User: This nanobody is modelled against a target whose site features a phenylalanine on a helix. What are the two chains?
Target, GTP-dependent dephospho-CoA kinase from Thermosphaera aggregans: MASAGRSIPCLKPPDHLRKALSLPQGKLYVSDKQAITGLSCDAAVGDVVSRNHYARIRVVDYKTKRNIPTGKGPAGSRVFRVVNPPGCVSLNSFTIGFLKGEHVVEVIGEEDLLVFPLALPSTGVSSIIYGQPNVGVVELDARGIRILKLLKTFKPVNGFI
Starting nanobody: QVQLQESGGGLVQPGGSLRLSCAASGRTLMALPMSWFRQAPGKEREFVAVAFWRTDFTFYADSVQGRFTVSRDDAKNTVYLQMNSLKPEDTAVYYCAILDLDDDTEAYDYWGQGTQVTVSA

Structure prediction before any mutation:
Amino acid sequence: MASAGRSIPCLKPPDHLRKALSLPQGKLYVSDKQAITGLSCDAAVGDVVSRNHYARIRVVDYKTKRNIPTGKGPAGSRVFRVVNPPGCVSLNSFTIGFLKGEHVVEVIGEEDLLVFPLALPSTGVSSIIYGQPNVGVVELDARGIRILKLLKTFKPVNGFI
Amino acid sequence: QVQLQESGGGLVQPGGSLRLSCAASGRTLMALPMSWFRQAPGKEREFVAVAFWRTDFTFYADSVQGRFTVSRDDAKNTVYLQMNSLKPEDTAVYYCAILDLDDDTEAYDYWGQGTQVTVSA
Repeated sequence: MASAGRSIPCLKPPDHLRKALSLPQGKLYVSDKQAITGLSCDAAVGDVVSRNHYARIRVVDYKTKRNIPTGKGPAGSRVFRVVNPPGCVSLNSFTIGFLKGEHVVEVIGEEDLLVFPLALPSTGVSSIIYGQPNVGVVELDARGIRILKLLKTFKPVNGFI
Repeated sequence: QVQLQESGGGLVQPGGSLRLSCAASGRTLMALPMSWFRQAPGKEREFVAVAFWRTDFTFYADSVQGRFTVSRDDAKNTVYLQMNSLKPEDTAVYYCAILDLDDDTEAYDYWGQGTQVTVSA
């Protein structure tokens, strides 16, 4: 009974956690262009940091056109597409941390909360980078986060694109 | 191609217990979350529980938290839903589901046929 336009089950973080995420959640590198020489990671979240750094998994907005030059673009990377409604983490997105090899994860919706699926234990992803607006790049050590405890505070909702 | 088969439904009195199983066959299902949904007559389908691959993280709808336990046996490609302290409000057809947005860019949702759970005095 699958059809286009149906609701997407997802997990919504509590408002206080969303406010906390406006602050850097790891090591902060100051860079106007969000490009840190020599920095690489297991996963990058966001178009600019993904373009400017090597990462095995790059999570980017579906609306990003491939006409943006890639300084570190992975030739031969596989593409995995996921739908992620604004303000929550879709259930299917929890797959992305377990992808083998180099991938570009193209997100239909918003990608910023997908740091949570990437930070799950047993994913093989331990270093995650993301852009801090107007400041630079944050490098997050997923092993230092009590991610399972945080995720238990989320609420199941139906999202829509 | 993935096929899902639910089993274990039935008629039970309030306060009773049932254990549902969902066996998946076909392709390897590693890394895909396996979820339970339910639909009562005349109501919209609602999320019940989800188990994620290779982690002890599980998540539940508020209406079943503390009463239901989801688990999965990845070696058998099977997910289970242990339902305790059943209430008449739990009466529904229960569906197992896997959402798959794989490399094939064509999204496929896989749903079982459903198993009826009826809780009545």

Advisor: That phenylalanine is the target's F98, counting sequentially along each chain. The binder's W53 packs against it, and A31 touches it while its backbone hydrogen-bonds to the target's T95. Nearby, the binder's F52 sits on the target's F94, and F57 on L11, L148 and L151. All of this is computed, not measured: the structures are models, and each verdict on binding is a prediction that rests on a modelled interface score.

User: How does T55V, in CDR2, alter the way the binder recognises the target?

Advisor: Recognition is predicted to worsen. T55 makes only slight contact with the target's L148, and the model finds no dependable placement for the V55 variant. The substitution trades a polar side chain for a nonpolar one of similar size, but the contacts don't explain the loss. The baseline stays as it was.

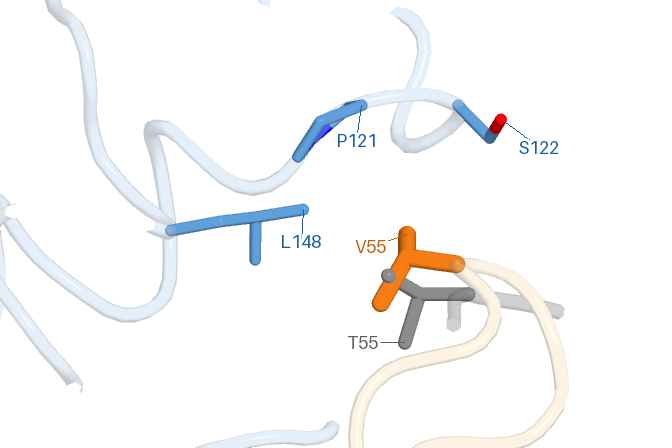
T55V in close-up, with the old side chain gray, the new one orange and the target's P121, S122 and L148 blue. Here and below, any dashes link polar atoms that lie close in one sampled model; the text counts only contacts that most of the models share.

User: Thinking about D100Q+D104N in CDR3. Worth it?

Advisor: Probably, yes; a large gain in binding is predicted. Position 100 grazes the target's N92 before and after. D104 has no lasting contact, while N104 lightly meets the target's V79 and F80. Elsewhere, the binder's W53 gains packing on L120 and F59 loses K155. Both substitutions remove a negative charge, but these modest contacts don't account for so large a gain, and nothing separates the two. Both join the baseline.

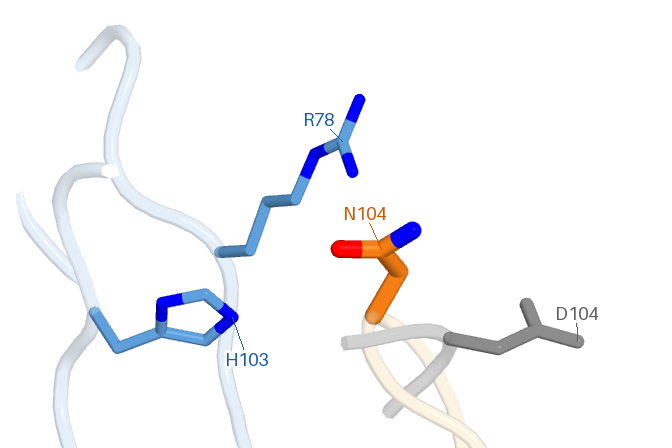
D104N in close-up, with the target's R78 and H103.

User: State how the T105N substitution, also in CDR3, alters the interaction between the binder and the target.

Advisor: The interaction is predicted to be enhanced. T105 only brushes the target's R81. N105 packs on L99, K100 and H103, and its side chain hydrogen-bonds to the backbone of K100. The pose shifts, and the binder's L32 now packs on T95 and F98, although R54 comes close to the like-charged K152. Asparagine's polar amide probably suits the exposed backbone at K100. N105 is carried forward.

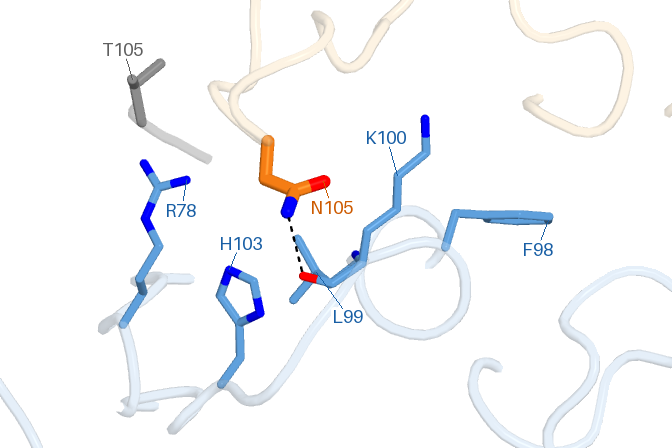
T105N in close-up, with the target's R78, F98, L99, K100 and H103.

User: Would the binder bind better or worse after D109I, near the end of CDR3?

Advisor: Worse, apparently, and by a wide margin in the prediction. D109's side chain hydrogen-bonds to the backbone of the target's M1; I109 packs on P9 instead. The pose shifts: W53 gains F98, but L32 loses it, and the salt bridge from the binder's D56 to K152 goes. A likely factor is that isoleucine's nonpolar side chain cannot hydrogen-bond. D109 stays in the baseline.

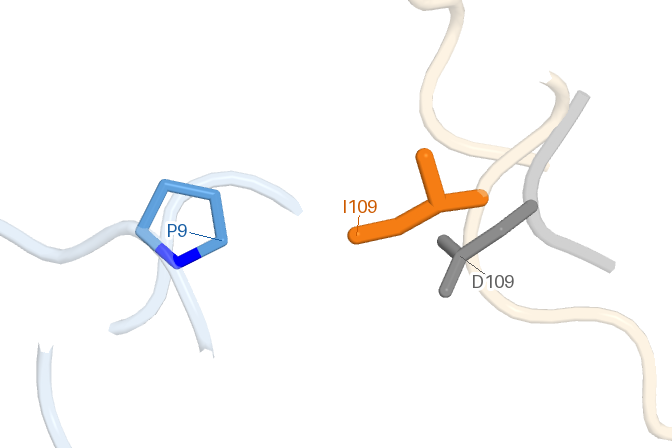
D109I in close-up, with the target's P9.

User: Sort L32I, in CDR1, into one of three bins: stronger binder, weaker binder, or no change.

Advisor: Weaker binder, by prediction. L32 packs on the target's T95 and F98, whereas I32 keeps only T95. The pose shifts too: L99 and L101 both lose T95, L101 also loses F80, and Q100 gains N92. Isoleucine is as greasy as leucine, so the problem is probably the lost packing rather than polarity. The baseline keeps L32.

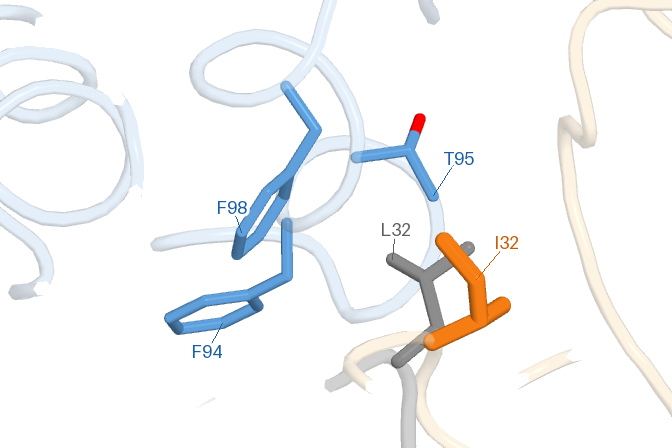
L32I in close-up, with the target's F94, T95 and F98.

User: Assess whether the L32F+L101D+N105L variant is likely to gain or lose affinity for the target.

Advisor: Likely to lose affinity, and heavily, in the model. F32 packs on T95 but not F98. L101, in CDR3, packs on the target's F80, T95, F98 and L99; D101 only grazes F80. L105 gives up N105's packing and its hydrogen bond to K100, leaving a light touch on R81. A charged aspartate probably fits poorly among those nonpolar neighbours, but the three substitutions can't be told apart. None is kept.

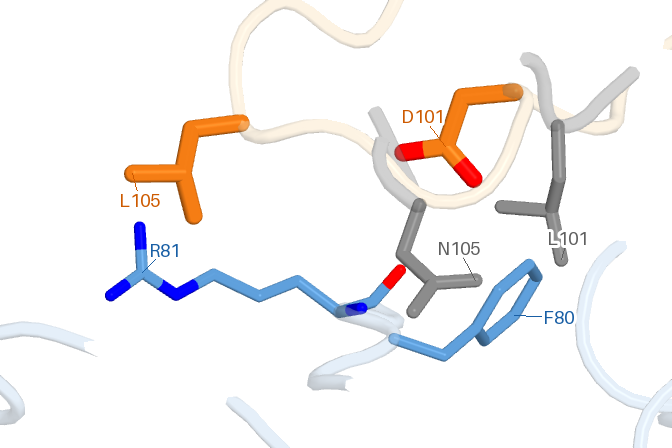
N105L and L101D in close-up, with the target's F80 and R81.

User: How does R54S, in CDR2, alter the way the binder recognises the target?

Advisor: Recognition is predicted to worsen greatly. R54 packs on the target's L148 despite sitting near the like-charged K152. S54 hydrogen-bonds to S122 instead, and the D56 salt bridge to K152 disappears. Serine is probably too short to replace the arginine's packing. R54 remains in the baseline.

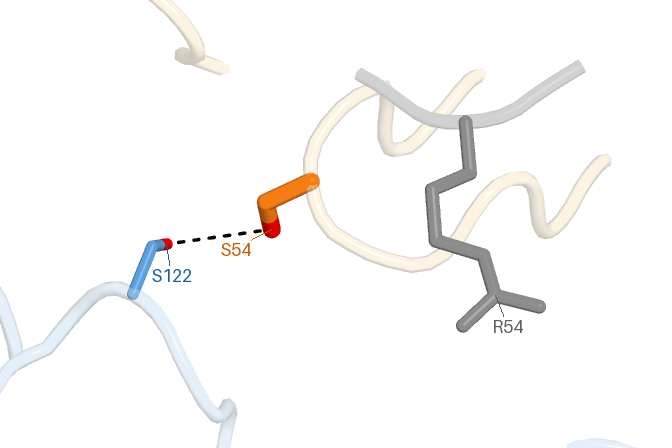
R54S in close-up, with the target's S122.

User: Thinking about F52N, also in CDR2. Worth it?

Advisor: Probably not; binding is predicted to fall sharply. F52 packs on the target's F94, and with N52 the model can't settle on a reliable pose. Asparagine is smaller and polar, so it probably can't replace an aromatic ring against another. The baseline keeps F52.

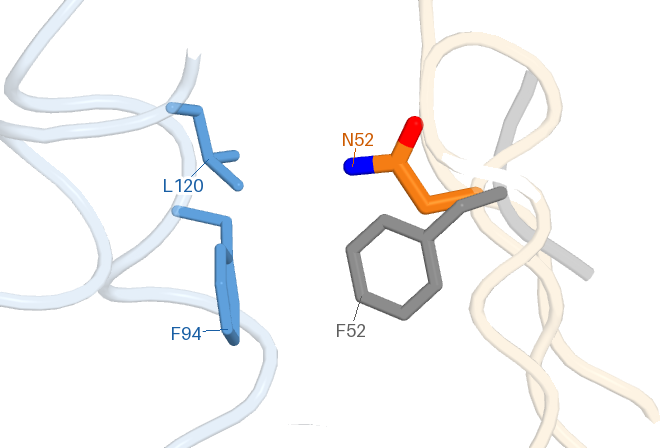
F52N in close-up, with the target's F94 and L120.

User: State how the S35Y+F57L substitutions, in CDR1 and CDR2, alter the interaction between the binder and the target.

Advisor: The interaction is predicted to be greatly diminished. S35 lightly touches the target's L91; Y35 packs on it and hydrogen-bonds to its backbone. F57 packs on L120, L148 and L151, and L57 keeps the last two. The pose shifts, costing L32 its contact with F98, W53 its contact with L120 and R54 its contact with L148. Tyrosine's bulk may force that shift, but this variant doesn't separate the pair. Neither is kept.

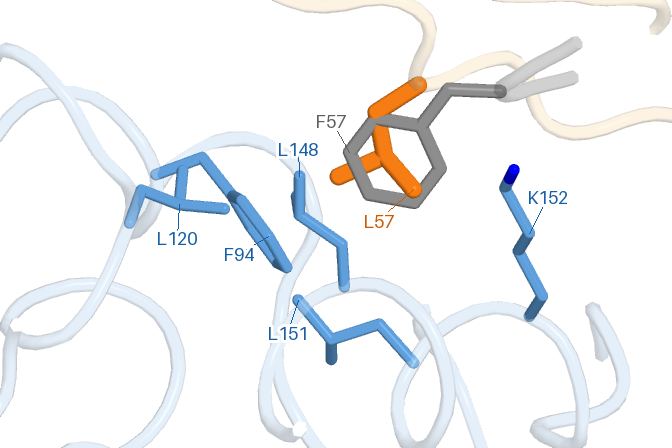
F57L in close-up, with the target's F94, L120, L148, L151 and K152.

User: Would the binder bind better or worse after M30R+L32I+F57L?

Advisor: Better, according to the prediction. M30, in CDR1, has no lasting contact. R30's side chain hydrogen-bonds to the backbone of F98 and packs on K100, despite their like charges. I32 now reaches the target's F94, T95 and F98, and L57 packs on L148, L151 and K152. W53 regains F98 but loses L120; A31 loses F98 and R54 loses L148. Arginine's long, polar side chain probably helps, though credit belongs to the set. All three enter the baseline.

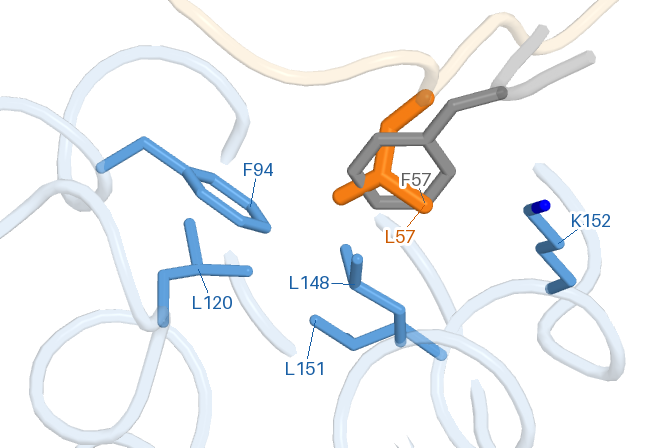
F57L in close-up within the triple variant, with the target's F94, L120, L148, L151 and K152.

User: Sort T28I+A31I+D109N into one of three bins: stronger binder, weaker binder, or no change.

Advisor: No change is predicted. Positions 28 and 31, in CDR1, lack steady contacts before and after. D109 now only grazes the target's N92, and N109 hydrogen-bonds to it. That extra bond apparently adds little. The baseline is unchanged.

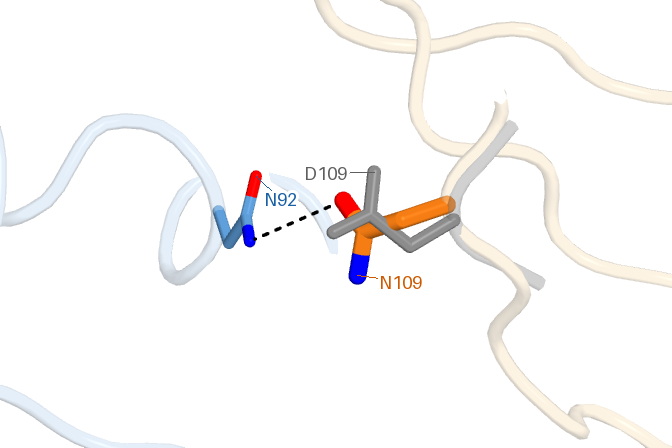
D109N in close-up, with the target's N92.

User: Assess whether the F52P+F59I+L101T variant is likely to gain or lose affinity for the target.

Advisor: Likely to lose affinity, by a large predicted margin. F52 packs on the target's L11, L91 and F94; F59, also in CDR2, on L11, L151 and F154; and L101 on F80, T95, F98 and L99. The model offers no trustworthy pose for the variant. All three replacements are smaller, so packing probably suffers, but the shares can't be divided. The baseline keeps all three originals.

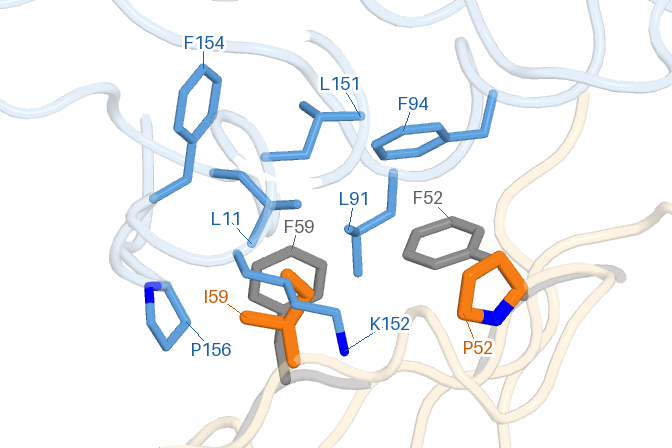
F59I and F52P in close-up, with the target's L11, L91, F94, L151, K152, F154 and P156.

User: How does D109H alter the way the binder recognises the target?

Advisor: Recognition is predicted to be about unchanged. Both D109 and H109 only graze the target's N92, so a negative charge seems unnecessary here. D109 stays in the baseline.

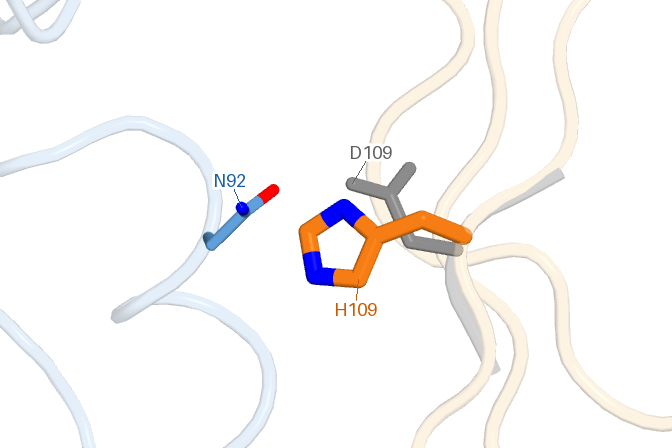
D109H in close-up, with the target's N92.

User: Thinking about D56V+L99Y, in CDR2 and CDR3. Worth it?

Advisor: Not for binding; about the same is expected. V56 loses the salt bridge to the target's K152, while Y99 packs on N92 and T95 as L99 does. R30 loses its bond to F98's backbone and I32 loses F94, but L29 and A31 gain F98, and P33 gains F94. Those nonpolar gains may offset the losses. The baseline holds.

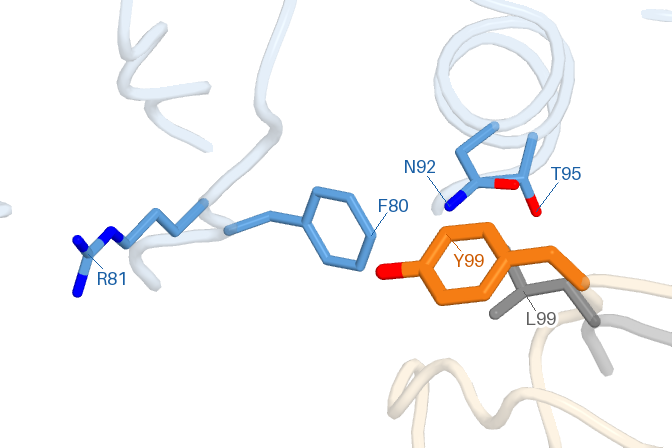
L99Y in close-up, with the target's F80, R81, N92 and T95.

User: State how the S35W+F52G+L99Y substitutions alter the interaction between the binder and the target.

Advisor: The interaction is predicted to be greatly diminished, with no pose the model can stand behind. S35 lightly touches L91, F52 packs on L11, L91 and F94, and L99 on N92 and T95. Glycine has no side chain to replace F52's ring, a probable contributor, though the three arrive together. None is adopted.

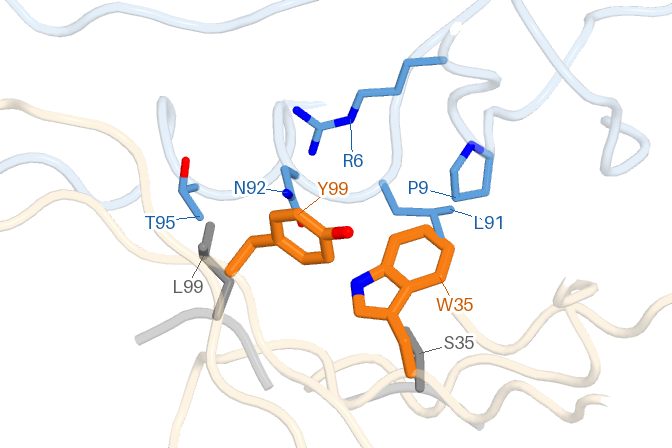
L99Y and S35W in close-up, with the target's R6, P9, L91, N92 and T95.

User: Would the binder bind better or worse after A107G, in CDR3?

Advisor: Worse, apparently, and the predicted drop is large. A107 packs on the target's F80, and G107 has no steady contact. The pose shifts: R30 loses its bond to F98's backbone, I32 loses F94 and L99 loses T95, while T55 gains L148. Losing even a methyl group probably matters against F80. A107 stays.

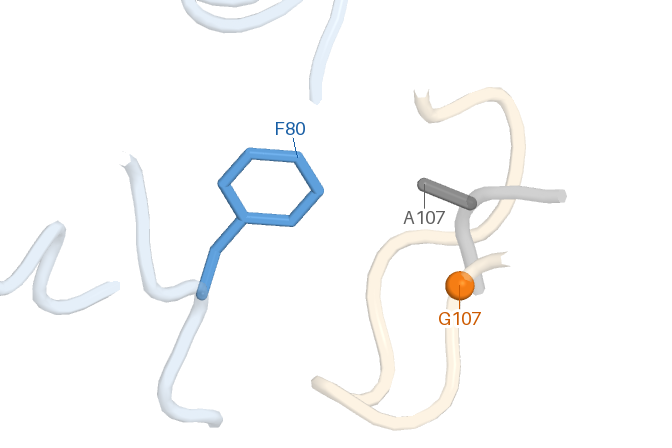
A107G in close-up, with the target's F80.

User: Which design is best overall?

Advisor: The baseline carrying M30R, L32I, F57L, D100Q, D104N and T105N, predicted to bind far better than the start.
Best design: QVQLQESGGGLVQPGGSLRLSCAASGRTLRAIPMSWFRQAPGKEREFVAVAFWRTDLTFYADSVQGRFTVSRDDAKNTVYLQMNSLKPEDTAVYYCAILQLDDNNEAYDYWGQGTQVTVSA

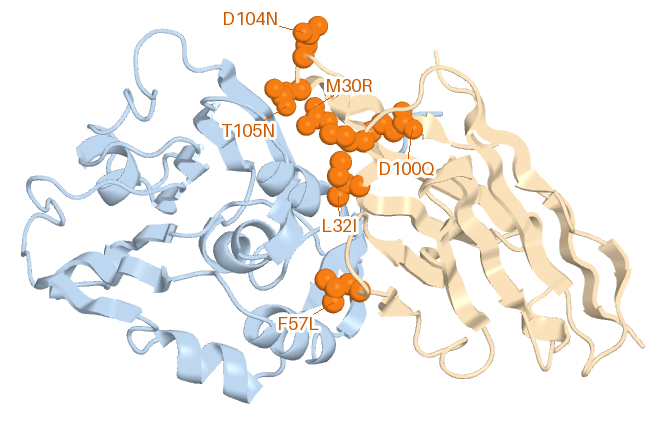
The whole complex, target pale blue and binder pale orange, with the side chains that differ from the start as orange spheres.

User: So what does this target want from a binder?

Advisor: The predictions favor nonpolar side chains over its greasy helix surface. Position 52 wants an aromatic ring: asparagine fails alone, and proline and glycine fail in company. Leucine at 101 and phenylalanine at 59 look valuable, though their replacements were only modelled in groups. Position 107 wants at least alanine's methyl against F80.

Polar groups pay where they have a partner. Asparagine at 105 suits K100's backbone, and arginine at 54 outdoes serine. Arginine at 30 belongs to a winning set, so its own share is unknown. Position 109 accepts aspartate, asparagine or histidine, but isoleucine is predicted to hurt.

Context matters at 32 and 57: isoleucine at 32 loses alone yet belongs to the winning set, as does leucine at 57, which also appears in a losing pair. Avoid shrinking 52 or 107, and be wary of bulky aromatics at 35 and of a charge at 101, both seen only in losing combinations.